Client: The target is a UPAR/Ly6 domain-containing protein from Henosepilachna vigintioctopunctata: MDSLPRNEFINVYVRNLRECAEVCQKCTSSNSNSNCKYGGLYREEDCPNGKKTCYRMSYTLNGEKVYQRGCNNDNFCNSQRQRSDIQVLQCYQCTEYFCNTGTLI

The starting minibinder is: QSYYGKLELFVIANADNPRFIDEMKKELSPGDVAAFLQAAEELRALARAGDRAGSDRYLAELQKKYPALGAFLDEHLKEAEKQ

Predicted complex (target, then binder):
């Protein structure tokens, strides 16, 4: 016997999931041949509260290129572009499960 | 089901990895490559729905229906774990 409408339960879960990434790809590397640049790693982190946006970023610091992926808040890319000690080359954000797997330049 | 959890993330990650796709095309049929790319999309949809059992079943059926793809994925997942 059905005791609960399935669509009302799904609506609550879908709303929360659509705004939050629970898991993101996690890496940092300055090696241009690393899987961190190319996105082939399956290493992950569970995103803590307040940091449920996946990001992937490449930047230079003192002439060295660095690739980085992980969980953060939804203002991460903007905050990195405001830093005076780095030059952001690429920074992308997304909120779906494990979505930050694309290649970085 | 630690294996299927790892395999899920491996498929999702490498569907966006052009080096991995090029390697697949060298060893697998175009049908196997298409099934792999479709699997990545289906696994993301199942993850959005929170359907862990559905993801495990999908991967088990994928490996059964596409045995060459299954063997390829299993081999490369094990190689990646050594790194």

Consultant: All structures and binding changes here come from a model's assessment of each variant's interface, not from measurement.

Client: What does R48→K do in the binder's third helix?

Consultant: Predicted binding is unchanged. R48 forms a salt bridge with target E96, whereas lysine finds no lasting partner, and binder A13 also loses contact with target F98. The bridge appears dispensable here. The starting design remains the template, the best so far, on which edits are made.

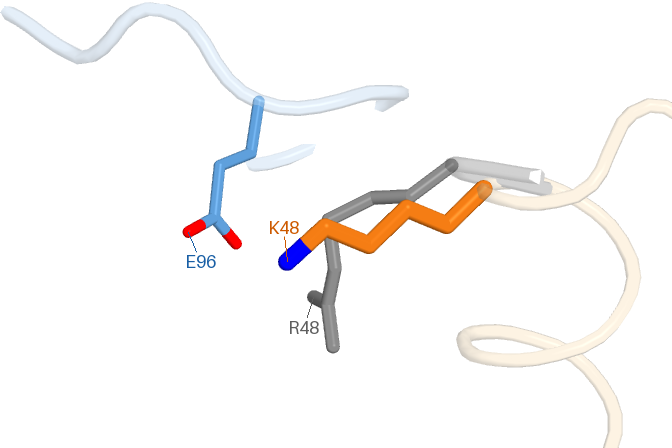
R48→K beside target E96, with the old side chain gray, the new one orange and target residues blue. In every panel, a dashed line is a polar contact in that particular model; the discussion ignores those that don't recur across predictions.

Client: And R44→N, in the same helix?

Consultant: Predicted affinity decreases. Binder R44 hydrogen-bonds to target T101 and the backbone of Y97 and F98. With asparagine, the model cannot place the binder reliably. A short, neutral side chain may suit this target loop poorly.

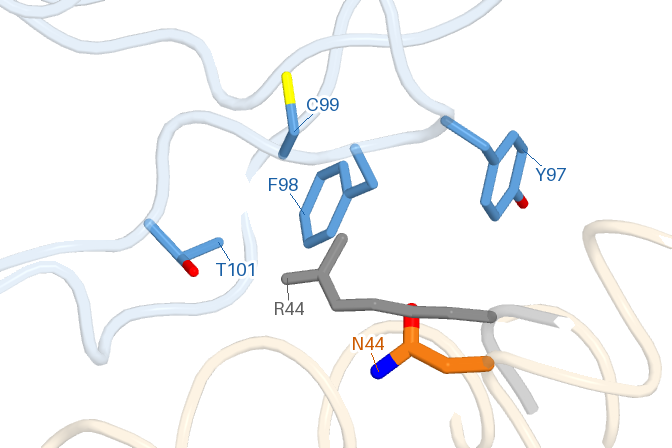
R44→N with target Y97, F98 and T101.

Client: What about R44→I?

Consultant: It is disfavored by the calculation, again with no dependable pose. Isoleucine is branched and nonpolar, so, like asparagine, it gives up arginine's reach and positive charge.

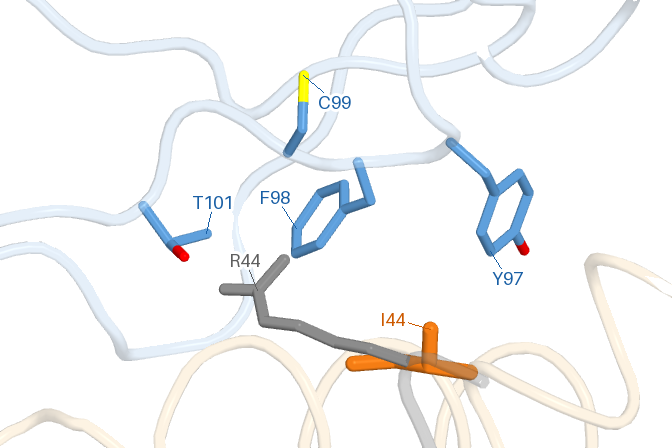
R44→I with target Y97, F98 and T101.

Client: How does A13→L fare in the first helix?

Consultant: It is predicted to be damaging. The binder's alanine rests against target F98, and leucine leaves the docking uncertain. I infer that there is little room for more than a methyl group.

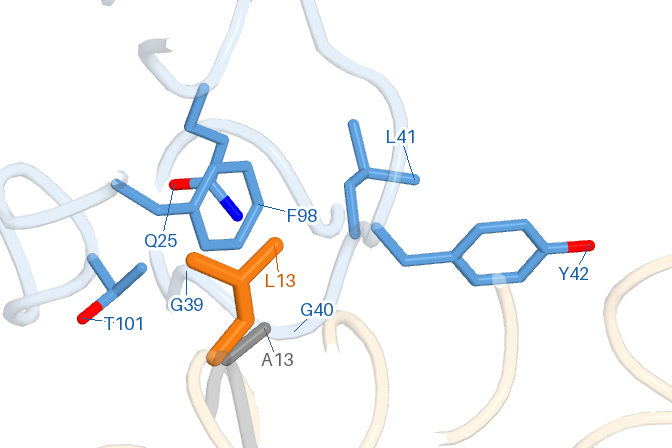
A13→L, overlaid on the template's pose, near target G40, L41 and F98.

Client: What happens with R19→H in the second helix?

Consultant: That brings a predicted loss. Binder R19 lies against target Y38, while the histidine variant has no reliable placement. Histidine is shorter and mostly neutral, and may be a poorer partner for the aromatic ring.

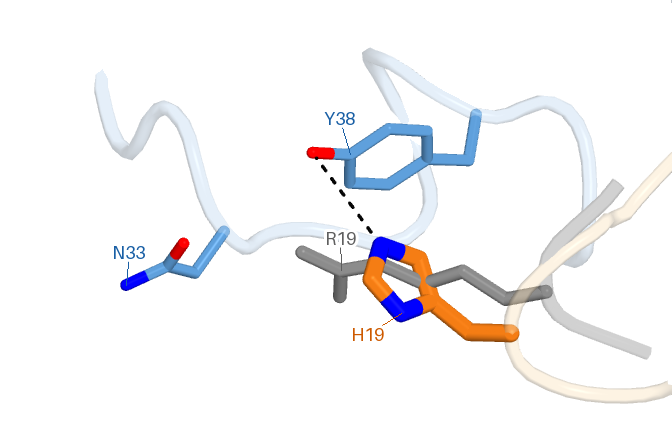
R19→H with target N33 and Y38.

Client: And R19→K?

Consultant: Predicted binding is reduced, and the pose is again uncertain. Lysine keeps the charge, which suggests that arginine's flat guanidinium group matters beside target Y38.

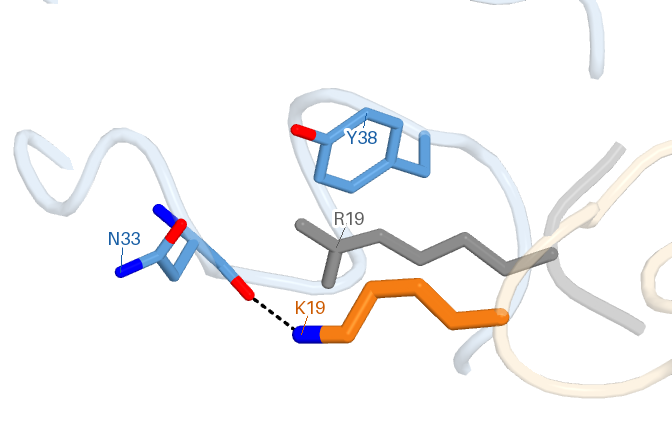
R19→K with target N33 and Y38.

Client: What about N14→D in the first helix?

Consultant: Predicted affinity increases greatly. Both side chains sit against target G40, but the backbone hydrogen bond moves from G40 to L41. Binder F10 also shifts from target Y42 to L41, and binder A80 and E81 leave Y42. The carboxylate may accept a backbone NH bond that seats the helix better. This design becomes the template.

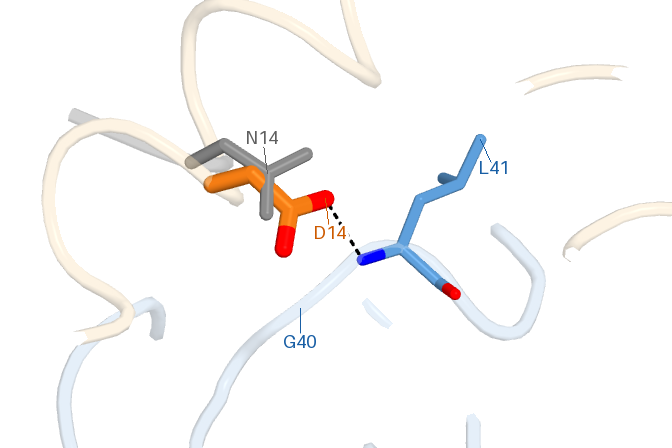
N14→D with target G40 and L41.

Client: How about D16→H/R19→P/Q83→G?

Consultant: The combination is disfavored by the calculation. Binder D16 hydrogen-bonds to target T101, which histidine merely grazes. Proline still contacts target Y38 but lacks the bond R19 makes to target N33's backbone in this template. Glycine drops faint contacts at the binder's tail. Binder N17 gains a bond to target N35, which may not offset those lost, though no edit can be singled out.

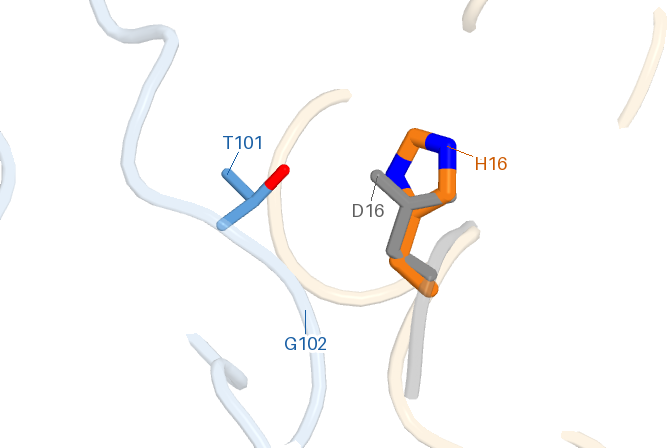
D16→H, one of this design's edits, with target T101 and G102.

Client: What does G5→Y do near the start of the first helix?

Consultant: It is predicted to be advantageous. Glycine has no steady partner, whereas tyrosine brushes target V23, E44, D46 and Y97, although binder A13 loses contact with target F98. Such light contacts explain little; replacing flexible glycine may also steady the helix. Y5 joins the template.

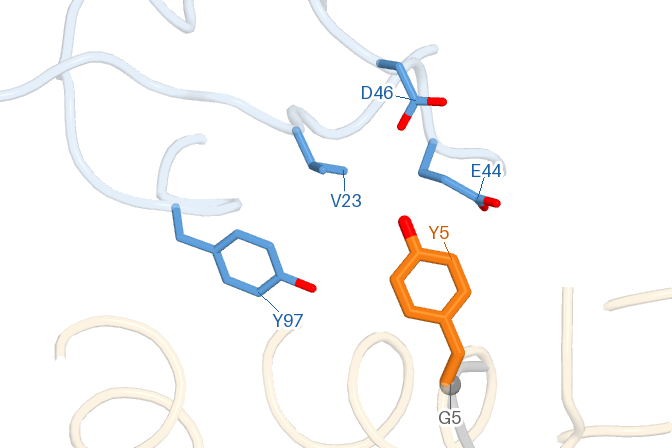
G5→Y with target V23, E44, D46 and Y97.

Client: What if we now make D14→N?

Consultant: The result is a large predicted loss. Asparagine stays against target G40 but loses the bond to L41's backbone. Binder K6 also loses its salt bridge with target E44, and binder E8 and A13 stop packing on target Y97 and G40, respectively. Aspartate seems to position the whole helix.

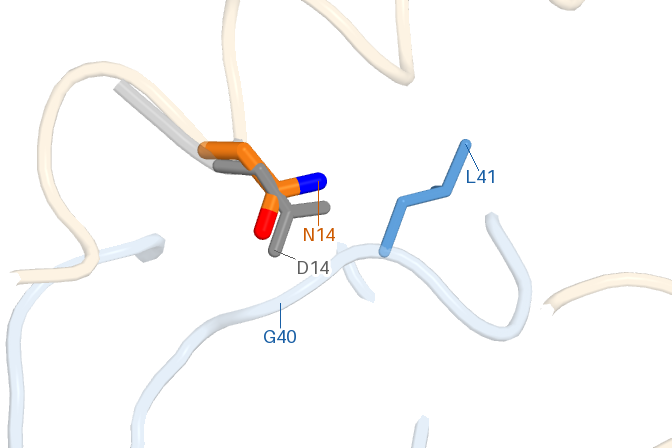
D14→N with target G40 and L41.

Client: And R44→K?

Consultant: It is predicted to be tolerated, and the template keeps arginine. Lysine holds none of R44's hydrogen bonds to target Y97, F98 and T101, so these appear optional. Length or positive charge may be what asparagine and isoleucine lack, though those edits sit on an earlier template.

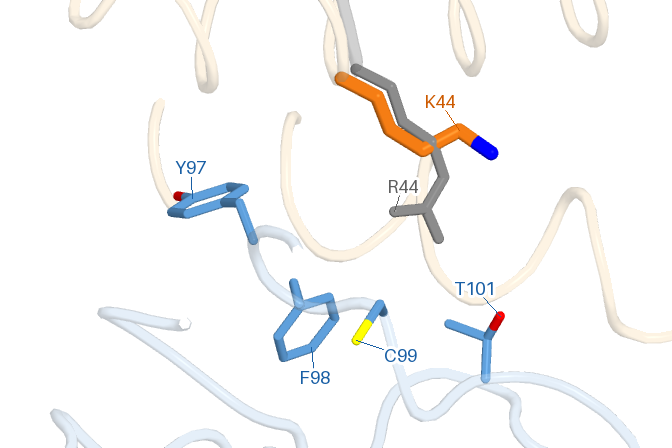
R44→K with target Y97, F98 and T101.

Client: What about A13→Q?

Consultant: Predicted affinity decreases sharply. Binder A13 now nestles against target G40 and L41, and glutamine yields no trustworthy pose. With both polar and nonpolar replacements disfavored, size is the likely problem.

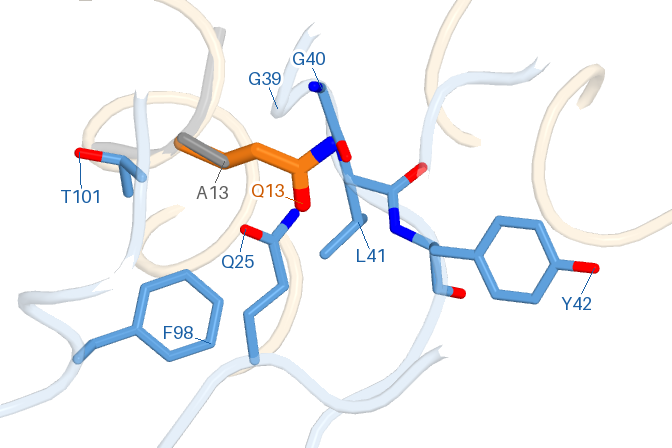
A13→Q, overlaid on the template's pose, near target G40, L41 and F98.

Client: How does Y5→F/L9→I/A47→S compare?

Consultant: Predicted binding is strongly reduced. Phenylalanine loses Y5's faint contact with target D46. Binder L9 packs on target E44, Y97 and F98, and isoleucine trades Y97 for L41. Serine, like A47, contacts target Y97. Isoleucine's branching might fit the helix less well, but these modest shifts don't identify the cause.

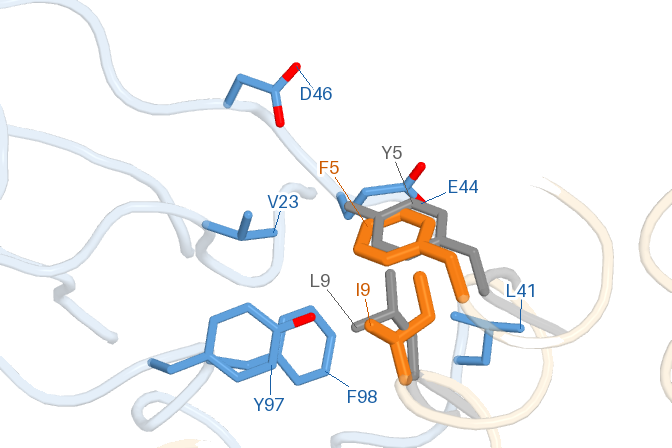
L9→I and Y5→F with target V23, L41, E44, D46, Y97 and F98.

Client: And E8→M/A13→Q/R19→T?

Consultant: Together they are predicted to be very damaging, with no reliable docking. Methionine cannot reproduce E8's hydrogen bond to target Y97, and threonine lacks R19's reach toward target N33 and Y38. A13→Q alone gives a large predicted loss, so this says little about the other two.

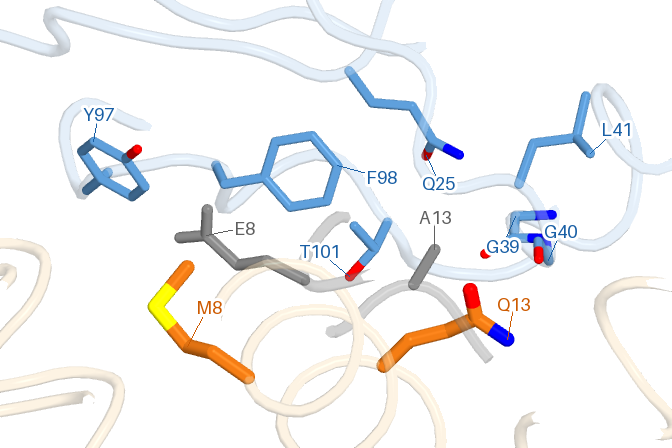
A13→Q and E8→M with target G40, L41, Y97 and F98.

Client: What about E8→Q/I12→L/R52→F?

Consultant: Predicted binding is improved. Glutamine preserves E8's hydrogen bond and packing with target Y97. Leucine contacts target Y97 as well as F98, where isoleucine reaches only F98. In the fourth helix, phenylalanine packs against Y97, which R52 only skims, and binder A13 regains target F98. Fuller enclosure of these rings plausibly helps, though the credit cannot be divided. All three edits enter the template.

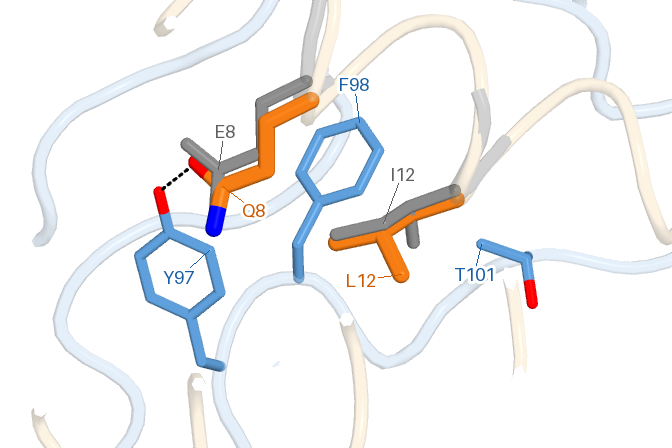
I12→L and E8→Q with target Y97, F98 and T101.

Client: What does L12→F do there?

Consultant: It is heavily disfavored by the calculation. Binder L12 fits against target Y97 and F98, while phenylalanine leaves the pose unresolved. A larger, rigid ring probably crowds them.

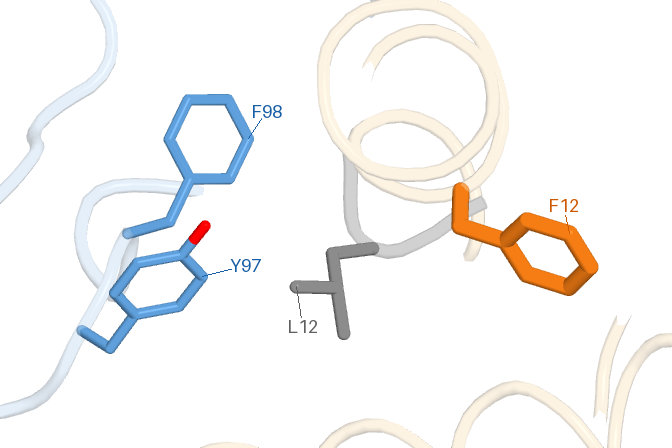
L12→F, overlaid on the template's pose, with target Y97 and F98.

Client: And N17→D, in the loop after the first helix?

Consultant: Predicted affinity decreases steeply. Asparagine rests on target G40, whereas aspartate contacts Y38. Binder K6 loses its bridge to target E44, and binder Q8 loses its hold on target Y97. Another negative charge near binder D14 and D16 may displace the helix.

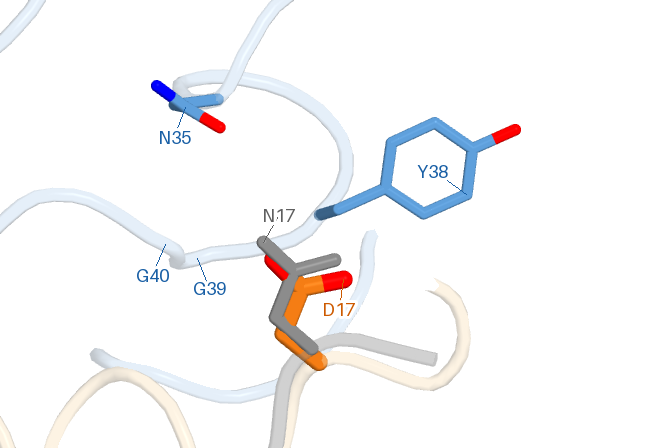
N17→D with target N35, Y38, G39 and G40.

Client: How does R44→K/A47→D/R48→K fare?

Consultant: There is a large predicted loss, and no credible pose. In the template, R44 bonds to the target backbone at Y97 and F98, A47 packs on Y97, and R48 pairs with E96. Each lysine is tolerated alone on an earlier template, so I suspect aspartate, a charge against a ring and near acidic E96. Losing both arginines at once could also matter.

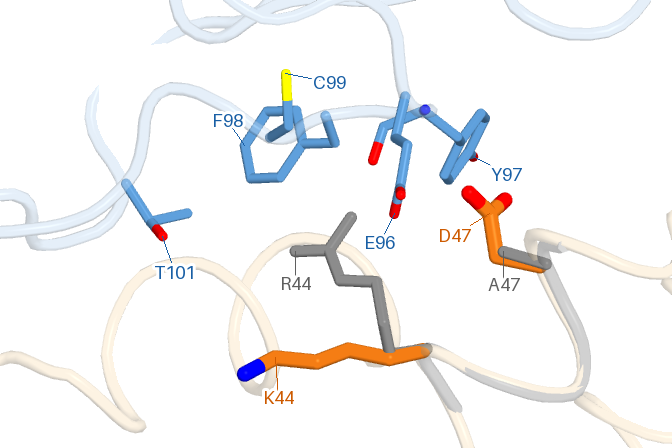
R44→K and A47→D, overlaid on the template's pose, with target E96, Y97, F98 and T101.

Client: What about A13→R?

Consultant: Predicted binding is greatly reduced. Binder A13 is enclosed by target G40, L41 and F98, and with arginine the model finds no convincing placement. As with leucine and glutamine, the site seems too tight.

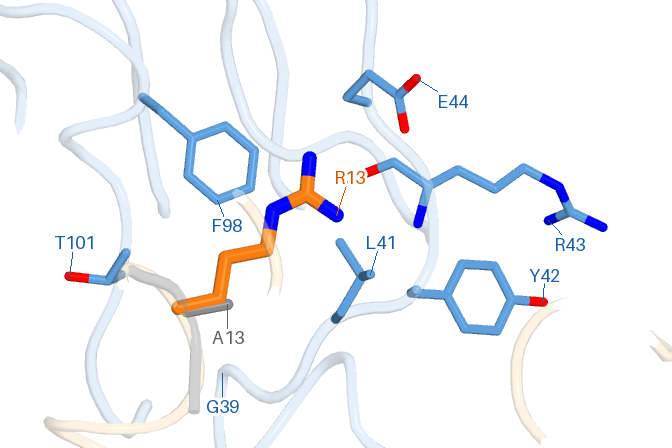
A13→R, overlaid on the template's pose, near target G39, L41 and F98.

Client: Which design is best overall?

Consultant: The one carrying G5→Y/E8→Q/I12→L/N14→D/R52→F, with a confidently modelled interface and far better predicted binding than the start: QSYYYKLQLFVLADADNPRFIDEMKKELSPGDVAAFLQAAEELRALARAGDFAGSDRYLAELQKKYPALGAFLDEHLKEAEKQ

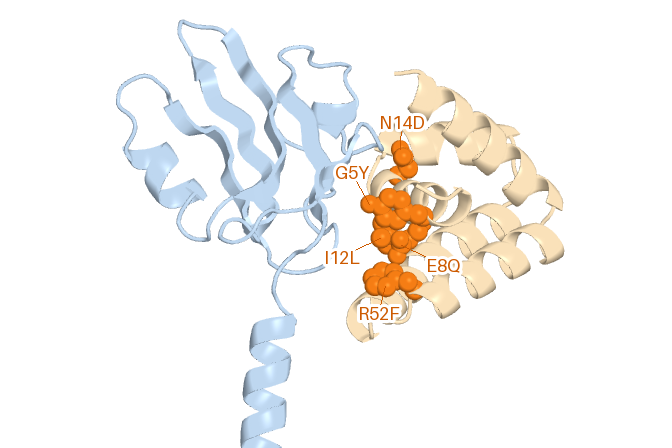
The final complex, with the target pale blue, the binder pale orange and side chains that differ from the start as orange spheres.

Client: So what does this target want from a binder?

Consultant: The predictions favor close packing around target Y97 and F98, supplied by binder L9, L12, A47 and F52, with Q8 hydrogen-bonding to Y97. Against target G40 and L41, they favor tiny alanine at binder position 13, aspartate at 14 to bond with the backbone, and neutral asparagine at 17.

Around that core, they favor tyrosine over glycine at binder position 5, arginine at 19 against target Y38, and a long, positive side chain at 44. Binder K6 and D16 add polar contacts with target E44 and T101, though neither is tested alone, while R48's salt bridge appears optional.

The calculation disfavors enlarging binder position 13, phenylalanine at 12, asparagine at 14, aspartate at 17, histidine or lysine at 19, and asparagine or isoleucine at 44. Less certainly, it argues against a negative charge at 47.